# Nanobody variants against leucine-responsive regulatory protein

A glutamine stands out among the alanines of a largely helical patch on leucine-responsive regulatory protein, the target of this 118-residue nanobody. All structures and effects on binding described here were computed, not measured.

Target sequence: MKTVSAVELDGTDRKMLRLLQQDGRMTNADLARQVALSESACLRRLRALEAAGVVDHYAAVISERAVGLPISVFVTVTLSSQSEAVLTAFEQAVAAAPEVMECYLMTGGADYLLRLVVRDVDDLERVHAKTLTRLPGVHRVSSSVAMRSVVKRGALPV

Starting nanobody: QWQLVESGGGLVQAGGSLRLSCTASGFTISDKNFGWYRQTAGNEREWVAFIDKDGGAVYADSVKGRFTISRDNAKNTVYLQMNSLKPEDTAVYYCATFKRRYGYRVSWGQGTPVTVSS

This is the structural model for those sequences.
Amino acid sequence: MKTVSAVELDGTDRKMLRLLQQDGRMTNADLARQVALSESACLRRLRALEAAGVVDHYAAVISERAVGLPISVFVTVTLSSQSEAVLTAFEQAVAAAPEVMECYLMTGGADYLLRLVVRDVDDLERVHAKTLTRLPGVHRVSSSVAMRSVVKRGALPV
Amino acid sequence: QWQLVESGGGLVQAGGSLRLSCTASGFTISDKNFGWYRQTAGNEREWVAFIDKDGGAVYADSVKGRFTISRDNAKNTVYLQMNSLKPEDTAVYYCATFKRRYGYRVSWGQGTPVTVSS
Repeated sequence: MKTVSAVELDGTDRKMLRLLQQDGRMTNADLARQVALSESACLRRLRALEAAGVVDHYAAVISERAVGLPISVFVTVTLSSQSEAVLTAFEQAVAAAPEVMECYLMTGGADYLLRLVVRDVDDLERVHAKTLTRLPGVHRVSSSVAMRSVVKRGALPV
Repeated sequence: QWQLVESGGGLVQAGGSLRLSCTASGFTISDKNFGWYRQTAGNEREWVAFIDKDGGAVYADSVKGRFTISRDNAKNTVYLQMNSLKPEDTAVYYCATFKRRYGYRVSWGQGTPVTVSS
């Protein structure tokens, strides 16, 4: 488990983060040059940010459409119970469902908000019938298909 | 290395019983939650049972009253006692654990096959 501490970020740290969010494959030499540090000083700062959990991990961002998963579905879920055992069982089962991209415990009317990616309408029907309604403690499920993605931003405003 | 190893599967006649074990190595289970899942060919894994770190258990409707999940922290093992088995319980059974925090990660075992003959 990676623990995120309260870290004071200076202007150099913020610039490094902005650059890395645009090109996570940039070399340490290039990063150091752009933030006006020696390569050793830049590497030490980067390793500190990684150790503190400010940089969570590195991964490629894959086009969902290009890999045949073009449809985003937003699902609200209400559970029949608020017991910690049921909530935790639900969350574990959701974490094990590969079509679930995001899941949030919500304030307000619904207990959870999920974003799924599916191939087509038949795939959505399958996931609803075979996966969503069989999750622990599910009482009510409501699905909304995204008609178009307007903004889907990966870079945080640091 | 975190590893989970399932065992105890096999061939059993309908109405029979099996006890599955999930033994952890590389970590202790005392602060972890576990689930049992099953998968038939061509289908997604289906959740079967869940046990929290304190022993609170939740079951899928299809197995409630027939299956019991339990844990033995001293043996670093989670169990699934399966009674009154039916042919539709035929599947490969997997145990899994996860870390509950932002960016959940799931660790799976290799699976243990269970066949229930009529």

Numbering is sequential along each chain, and residues belong to the nanobody unless assigned to the target. In the starting model, CDR3 residue Phe98 lay against that glutamine, target Gln92. CDR2 covered target Ala85 and Ala89, while framework residues Tyr37 and Trp108 met target Ala96.

## Asn33→Asp and Tyr104→Trp

Asn33 in CDR1 grazed target Thr88 and Gln92, and Tyr104 in CDR3 rested on target Ala95. The candidate was a better predicted binder and became the working design. Asp33 hydrogen-bonded to target Gln92, while Trp104 packed against target Glu91 and Gln92, hydrogen-bonding to the former. Framework Glu46 also gained a salt bridge to target Arg134. The added polar contacts probably helped, though neither mutation was tested alone.

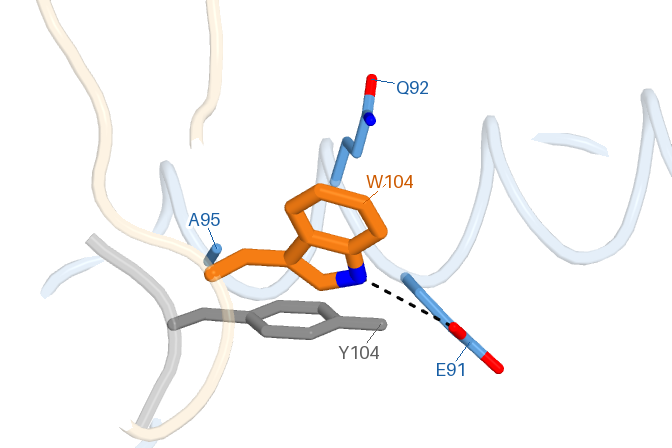
Tyr104→Trp beside target Glu91, Gln92 and Ala95, with the old side chain gray, the new one orange and target residues blue. The close-ups each come from a single predicted structure, whose polar contacts are dashed; the text goes by what most predictions agree on, which may be fewer bonds.

## Tyr102→Val

Tyr102 in CDR3 lay against target Asp56. The predicted effect was neutral, and the mutation was not kept. Val102 made no stable contact and Trp104 lost touch with target Glu91, suggesting that these contacts were dispensable.

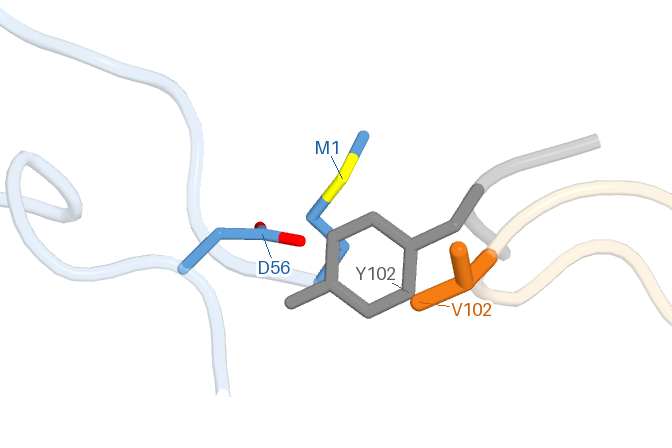
Tyr102→Val with target Met1 and Asp56.

## Trp104→Ile and Val106→Asp

In CDR3, Trp104 engaged target Glu91 and Gln92, and Val106 covered target Ala95 and Ala96. This candidate was a much poorer predicted binder. No reliable complex emerged. Burying a carboxylate against alanines may have been costly.

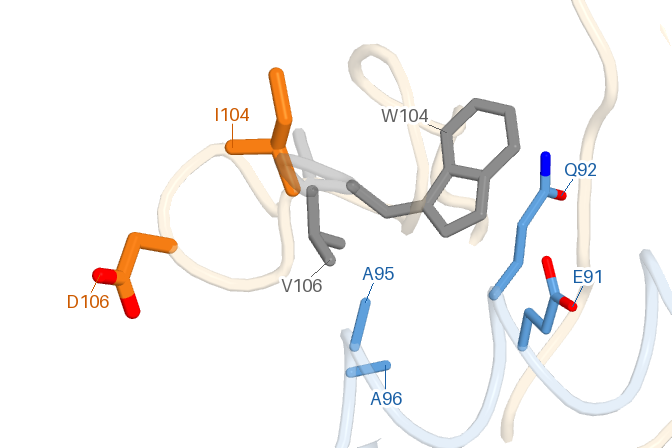
Trp104→Ile and Val106→Asp superimposed on the earlier pose, with target Glu91, Gln92, Ala95 and Ala96.

## Phe50→Val and Tyr102→Leu

Phe50 in CDR2 spanned target Ala85, Thr88 and Ala89, while Tyr102 met target Asp56. The predicted effect was strongly negative, and the binding mode was uncertain. Because position 102 had tolerated valine, loss of the broad Phe50 ring was the likelier cause.

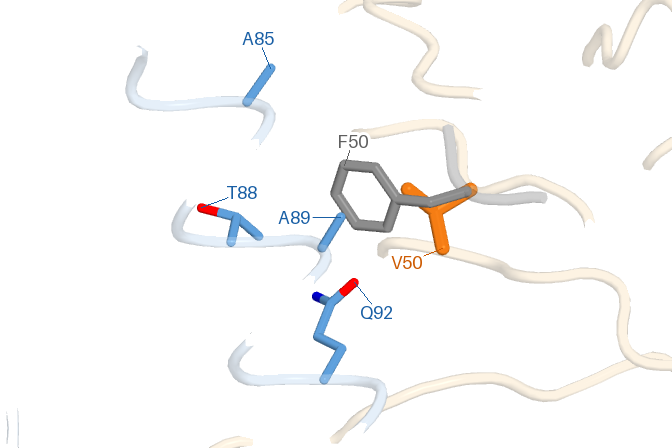
Phe50→Val with target Ala85, Thr88, Ala89 and Gln92.

## Gly56→Ala

Gly56 in CDR2 had no persistent target contact. The predicted effect was positive, and Ala56 entered the working design. It only brushed target Ala85, which explained little, although alanine may also have stiffened the loop.

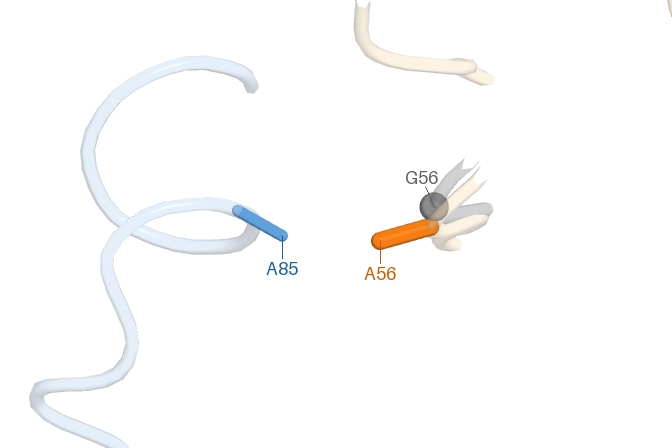
Gly56→Ala beside target Ala85.

## Val58→Ile and Trp104→Tyr

Val58 in CDR2 sat against target Ala85, Val86 and Ala89, and Trp104 against target Glu91 and Gln92. The pair gave a poorer predicted binder. Ile58 lost target Ala89, Phe50 lost target Ala85, and Tyr104 found no lasting partner. The larger residue at 58 may have fitted the helix less closely.

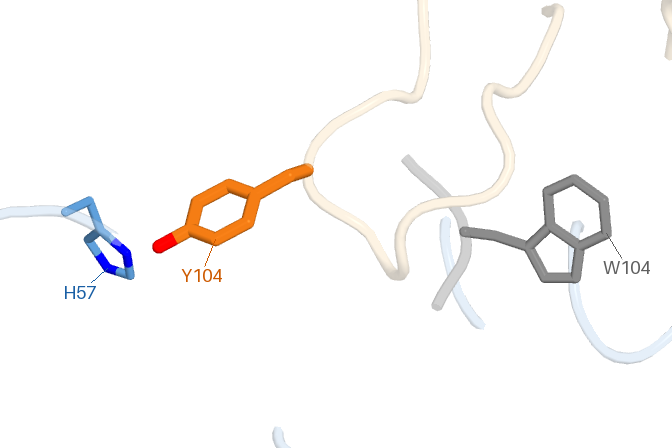
Trp104→Tyr with target His57, the old binder superimposed on the new pose.

## Asp33→His and Phe50→Ser

Asp33 hydrogen-bonded to target Gln92, and Phe50 covered target Ala85, Thr88 and Ala89. Together the mutations had a negative predicted effect. His33 merely skimmed target Thr88 and Gln92, and Ser50 retained only target Ala89. Either the lost bond or the reduced packing could have been responsible.

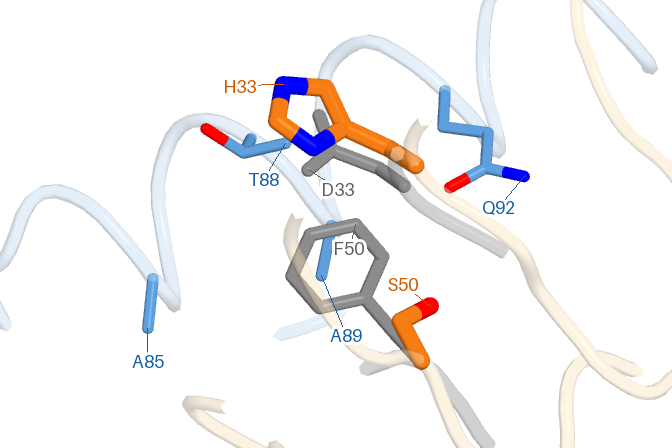
Phe50→Ser and Asp33→His with target Ala85, Thr88, Ala89 and Gln92.

## Val58→Leu and Trp104→Gln

Val58 contacted target Ala85, Val86 and Ala89, while Trp104 lay along target Glu91 and Gln92. The candidate was a poorer predicted binder. Gln104 made no steady contact, and the bond from Asp33 to target Gln92 became a backbone one. Like isoleucine, Leu58 missed target Ala89, hinting that valine fitted better, though both candidates also lacked Trp104.

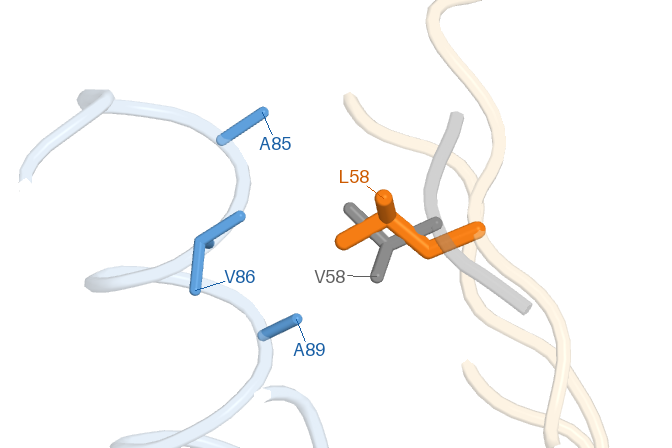
Val58→Leu with target Ala85, Val86 and Ala89.

## Phe50→Val and Ala56→Phe

Phe50 rested on target Ala85, Thr88 and Ala89, the first of which Ala56 also grazed. A much poorer predicted binder resulted, with no dependable pose. A ring at 56 apparently could not replace the one at 50, and may have added crowding.

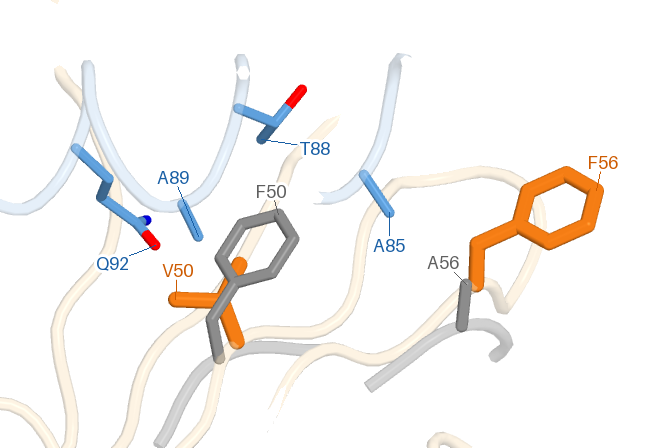
Phe50→Val and Ala56→Phe with target Ala85, Thr88, Ala89 and Gln92.

## Phe50→Val and Asp52→Val

Asp52 in CDR2 lightly touched target Ala85, at the edge of the patch under Phe50. The predicted effect was large and negative. The nanobody could not be placed reliably, as with every Val50 candidate, which implicated the shared mutation without isolating it.

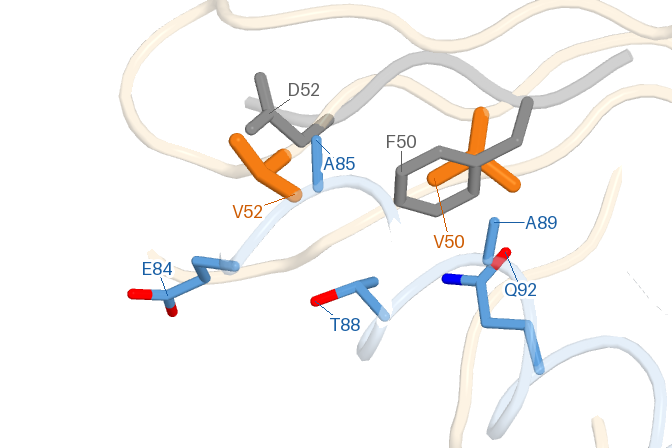
Phe50→Val and Asp52→Val with target Glu84, Ala85, Thr88, Ala89 and Gln92.

## Val106→Asn

In the working design, Val106 made only light contact with target Ala95 and Ala96. Asparagine gave a poorer predicted binder. Asn106 packed against target Ala96, while target Gln92 exchanged its Asp33 hydrogen bond and Trp104 packing for contacts with Gly35 and Phe50. An amide probably suited the nonpolar alanines less well.

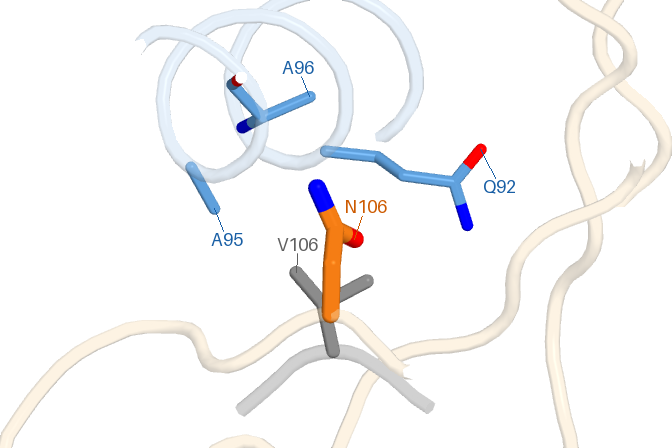
Val106→Asn with target Gln92, Ala95 and Ala96.

## Asp33→Glu and Arg100→Pro

Asp33 bonded to target Gln92, and Arg100 in CDR3 formed a salt bridge with target Glu91. The predicted effect was negative. Glu33 reached target Thr88 and made a backbone hydrogen bond to target Gln92, but Pro100 had no stable partner and Trp104 lost its packing. The longer acid may have fitted poorly, or proline may have distorted CDR3.

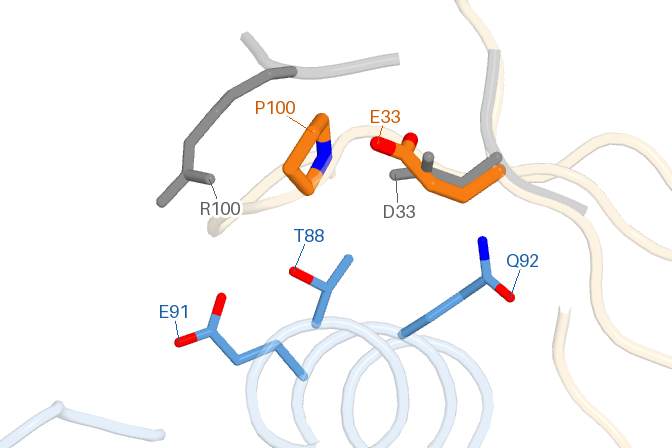
Asp33→Glu and Arg100→Pro with target Thr88, Glu91 and Gln92.

## Phe98→Leu and Trp104→Ile

Both aromatic residues lay against target Gln92, and Trp104 also bonded to target Glu91. The candidate was a comparable predicted binder and was not adopted. Leu98 still met target Gln92, whereas Ile104 just reached target Ala95. New backbone hydrogen bonds from Asp33 and Gly35 to target Gln92 may have offset the lost contacts. This tolerance pointed to Val106→Asp as the main liability in the earlier Ile104 candidate.

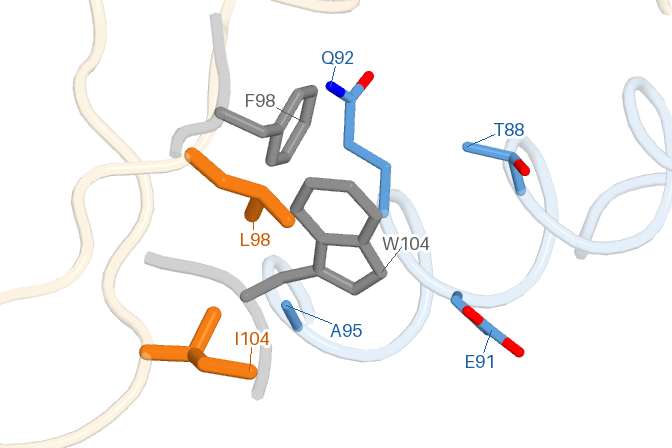
Trp104→Ile and Phe98→Leu with target Thr88, Glu91, Gln92 and Ala95.

## Asp33→Leu and Val106→Ser

Asp33 held target Gln92, and Val106 skimmed target Ala95 and Ala96. The predicted effect was strongly negative, leaving no trustworthy pose. Leucine's side chain cannot hydrogen-bond and serine offers little nonpolar surface, so both may have contributed.

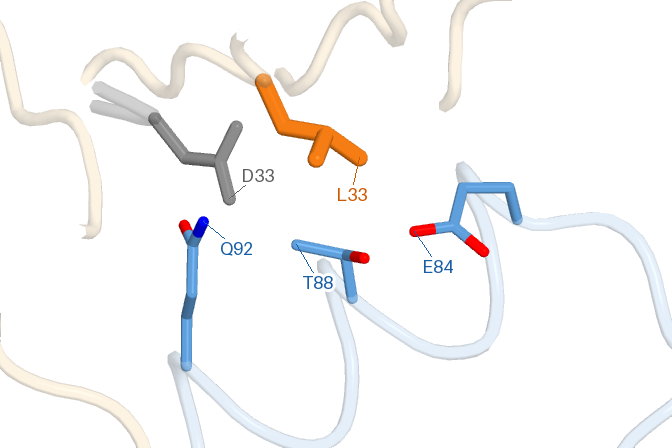
Asp33→Leu with target Glu84, Thr88 and Gln92.

## Asp33→Gln

Asp33 both packed against and hydrogen-bonded to target Gln92. Changing it alone produced a poorer predicted binder. Gln33 lay on target Thr88 instead, and extra packing by Phe50 and Phe98 did not compensate. The short aspartate seemed better placed to accept a bond from the target's amide.

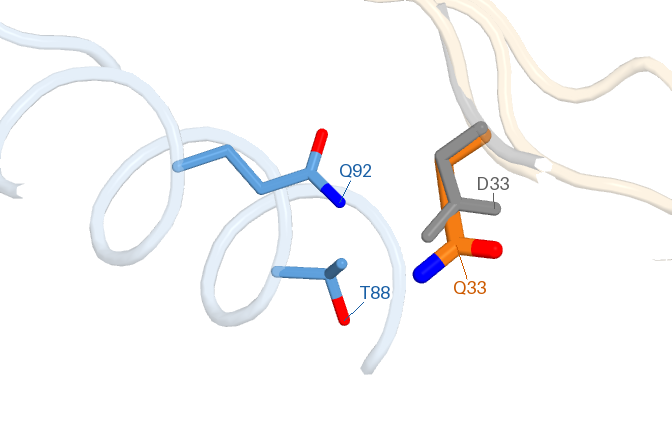
Asp33→Gln with target Thr88 and Gln92.

## Arg100→Lys and Arg105→Thr

Arg100 paired with target Glu91, whereas Arg105, also in CDR3, had no regular partner. Predicted binding was essentially unchanged, and the working design stood. Neither new residue held a target contact, so the salt bridge probably contributed little.

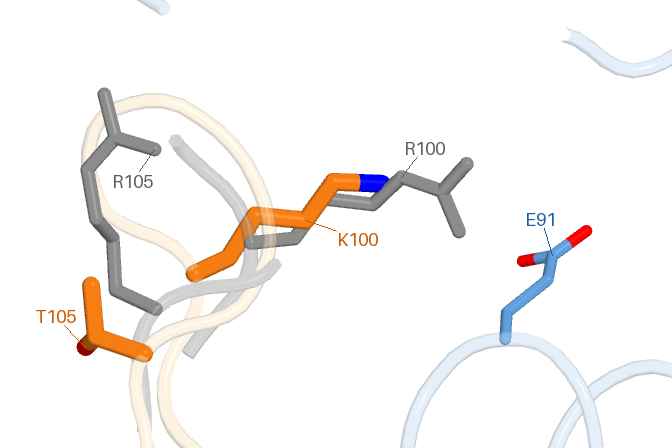
Arg100→Lys and Arg105→Thr with target Glu91.

## Phe98→Leu and Val106→Trp

Phe98 rested on target Gln92, and Val106 grazed target Ala95 and Ala96. This was a far poorer predicted binder, without a credible pose. Since Leu98 had been tolerated in another pairing, the likelier explanation was that tryptophan was too bulky at 106.

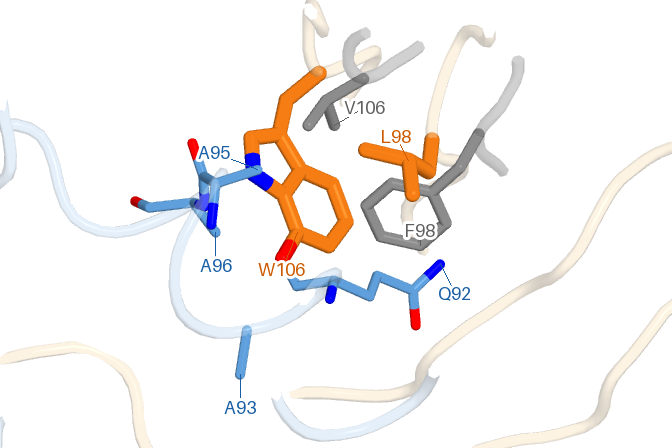
Val106→Trp and Phe98→Leu with target Gln92, Ala93, Ala95 and Ala96.

## Asp52→Ser and Tyr102→Gly

Asp52 brushed target Ala85, and Tyr102 by now had no steady target contact. The predicted effect was positive, and both mutations were kept. Neither Ser52 nor Gly102 touched the target consistently, so the contacts did not explain the gain.

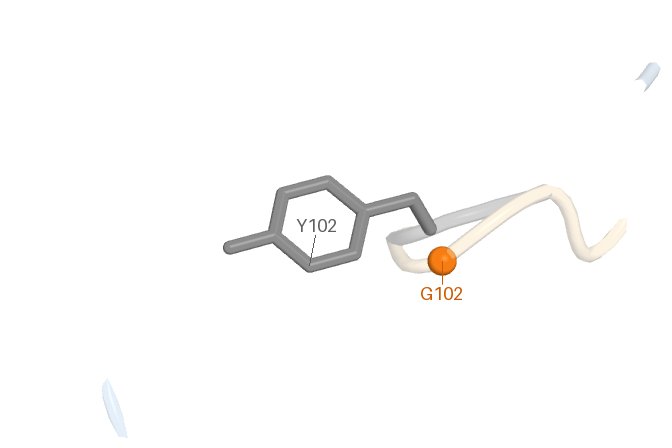
Tyr102→Gly, with no target residue near enough to draw.

## Asn33→Asp, Asp52→Ser, Gly56→Ala, Tyr102→Gly and Tyr104→Trp combined

The best design carried these five mutations. It was a far better predicted binder than the starting nanobody, and its interface was modelled with moderate confidence.

Final nanobody: QWQLVESGGGLVQAGGSLRLSCTASGFTISDKDFGWYRQTAGNEREWVAFISKDGAAVYADSVKGRFTISRDNAKNTVYLQMNSLKPEDTAVYYCATFKRRGGWRVSWGQGTPVTVSS

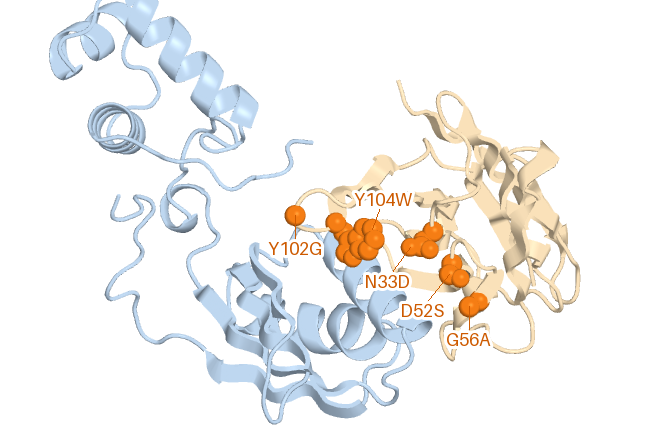
The final complex, with the target pale blue, the binder pale orange and side chains that differ from the start as orange spheres.

The predictions favored nonpolar packing along the target helix, with polar contacts around target Gln92. Aspartate at 33 suited that glutamine better than the longer or nonpolar residues tried. Phe98 and Trp104 also packed against it, although a leucine and isoleucine pair served about as well. Near target Ala85 and Ala89, the preferred residues were an aromatic Phe50, a compact Val58 and alanine rather than glycine at 56. Target Ala96 was best matched by the small hydrophobic Val106.

The framework, which was never varied, added packing through Tyr37, Trp47 and Trp108, and salt bridges from Glu44 and Glu46 to target Arg126 and Arg134, respectively. Positions 102 and 105 tolerated change, 100 accepted lysine, and Ser52 was favored together with Gly102. The predictions argued against shrinking Phe50 or placing a polar, charged or bulky residue at 106 and, less firmly, against enlarging Val58.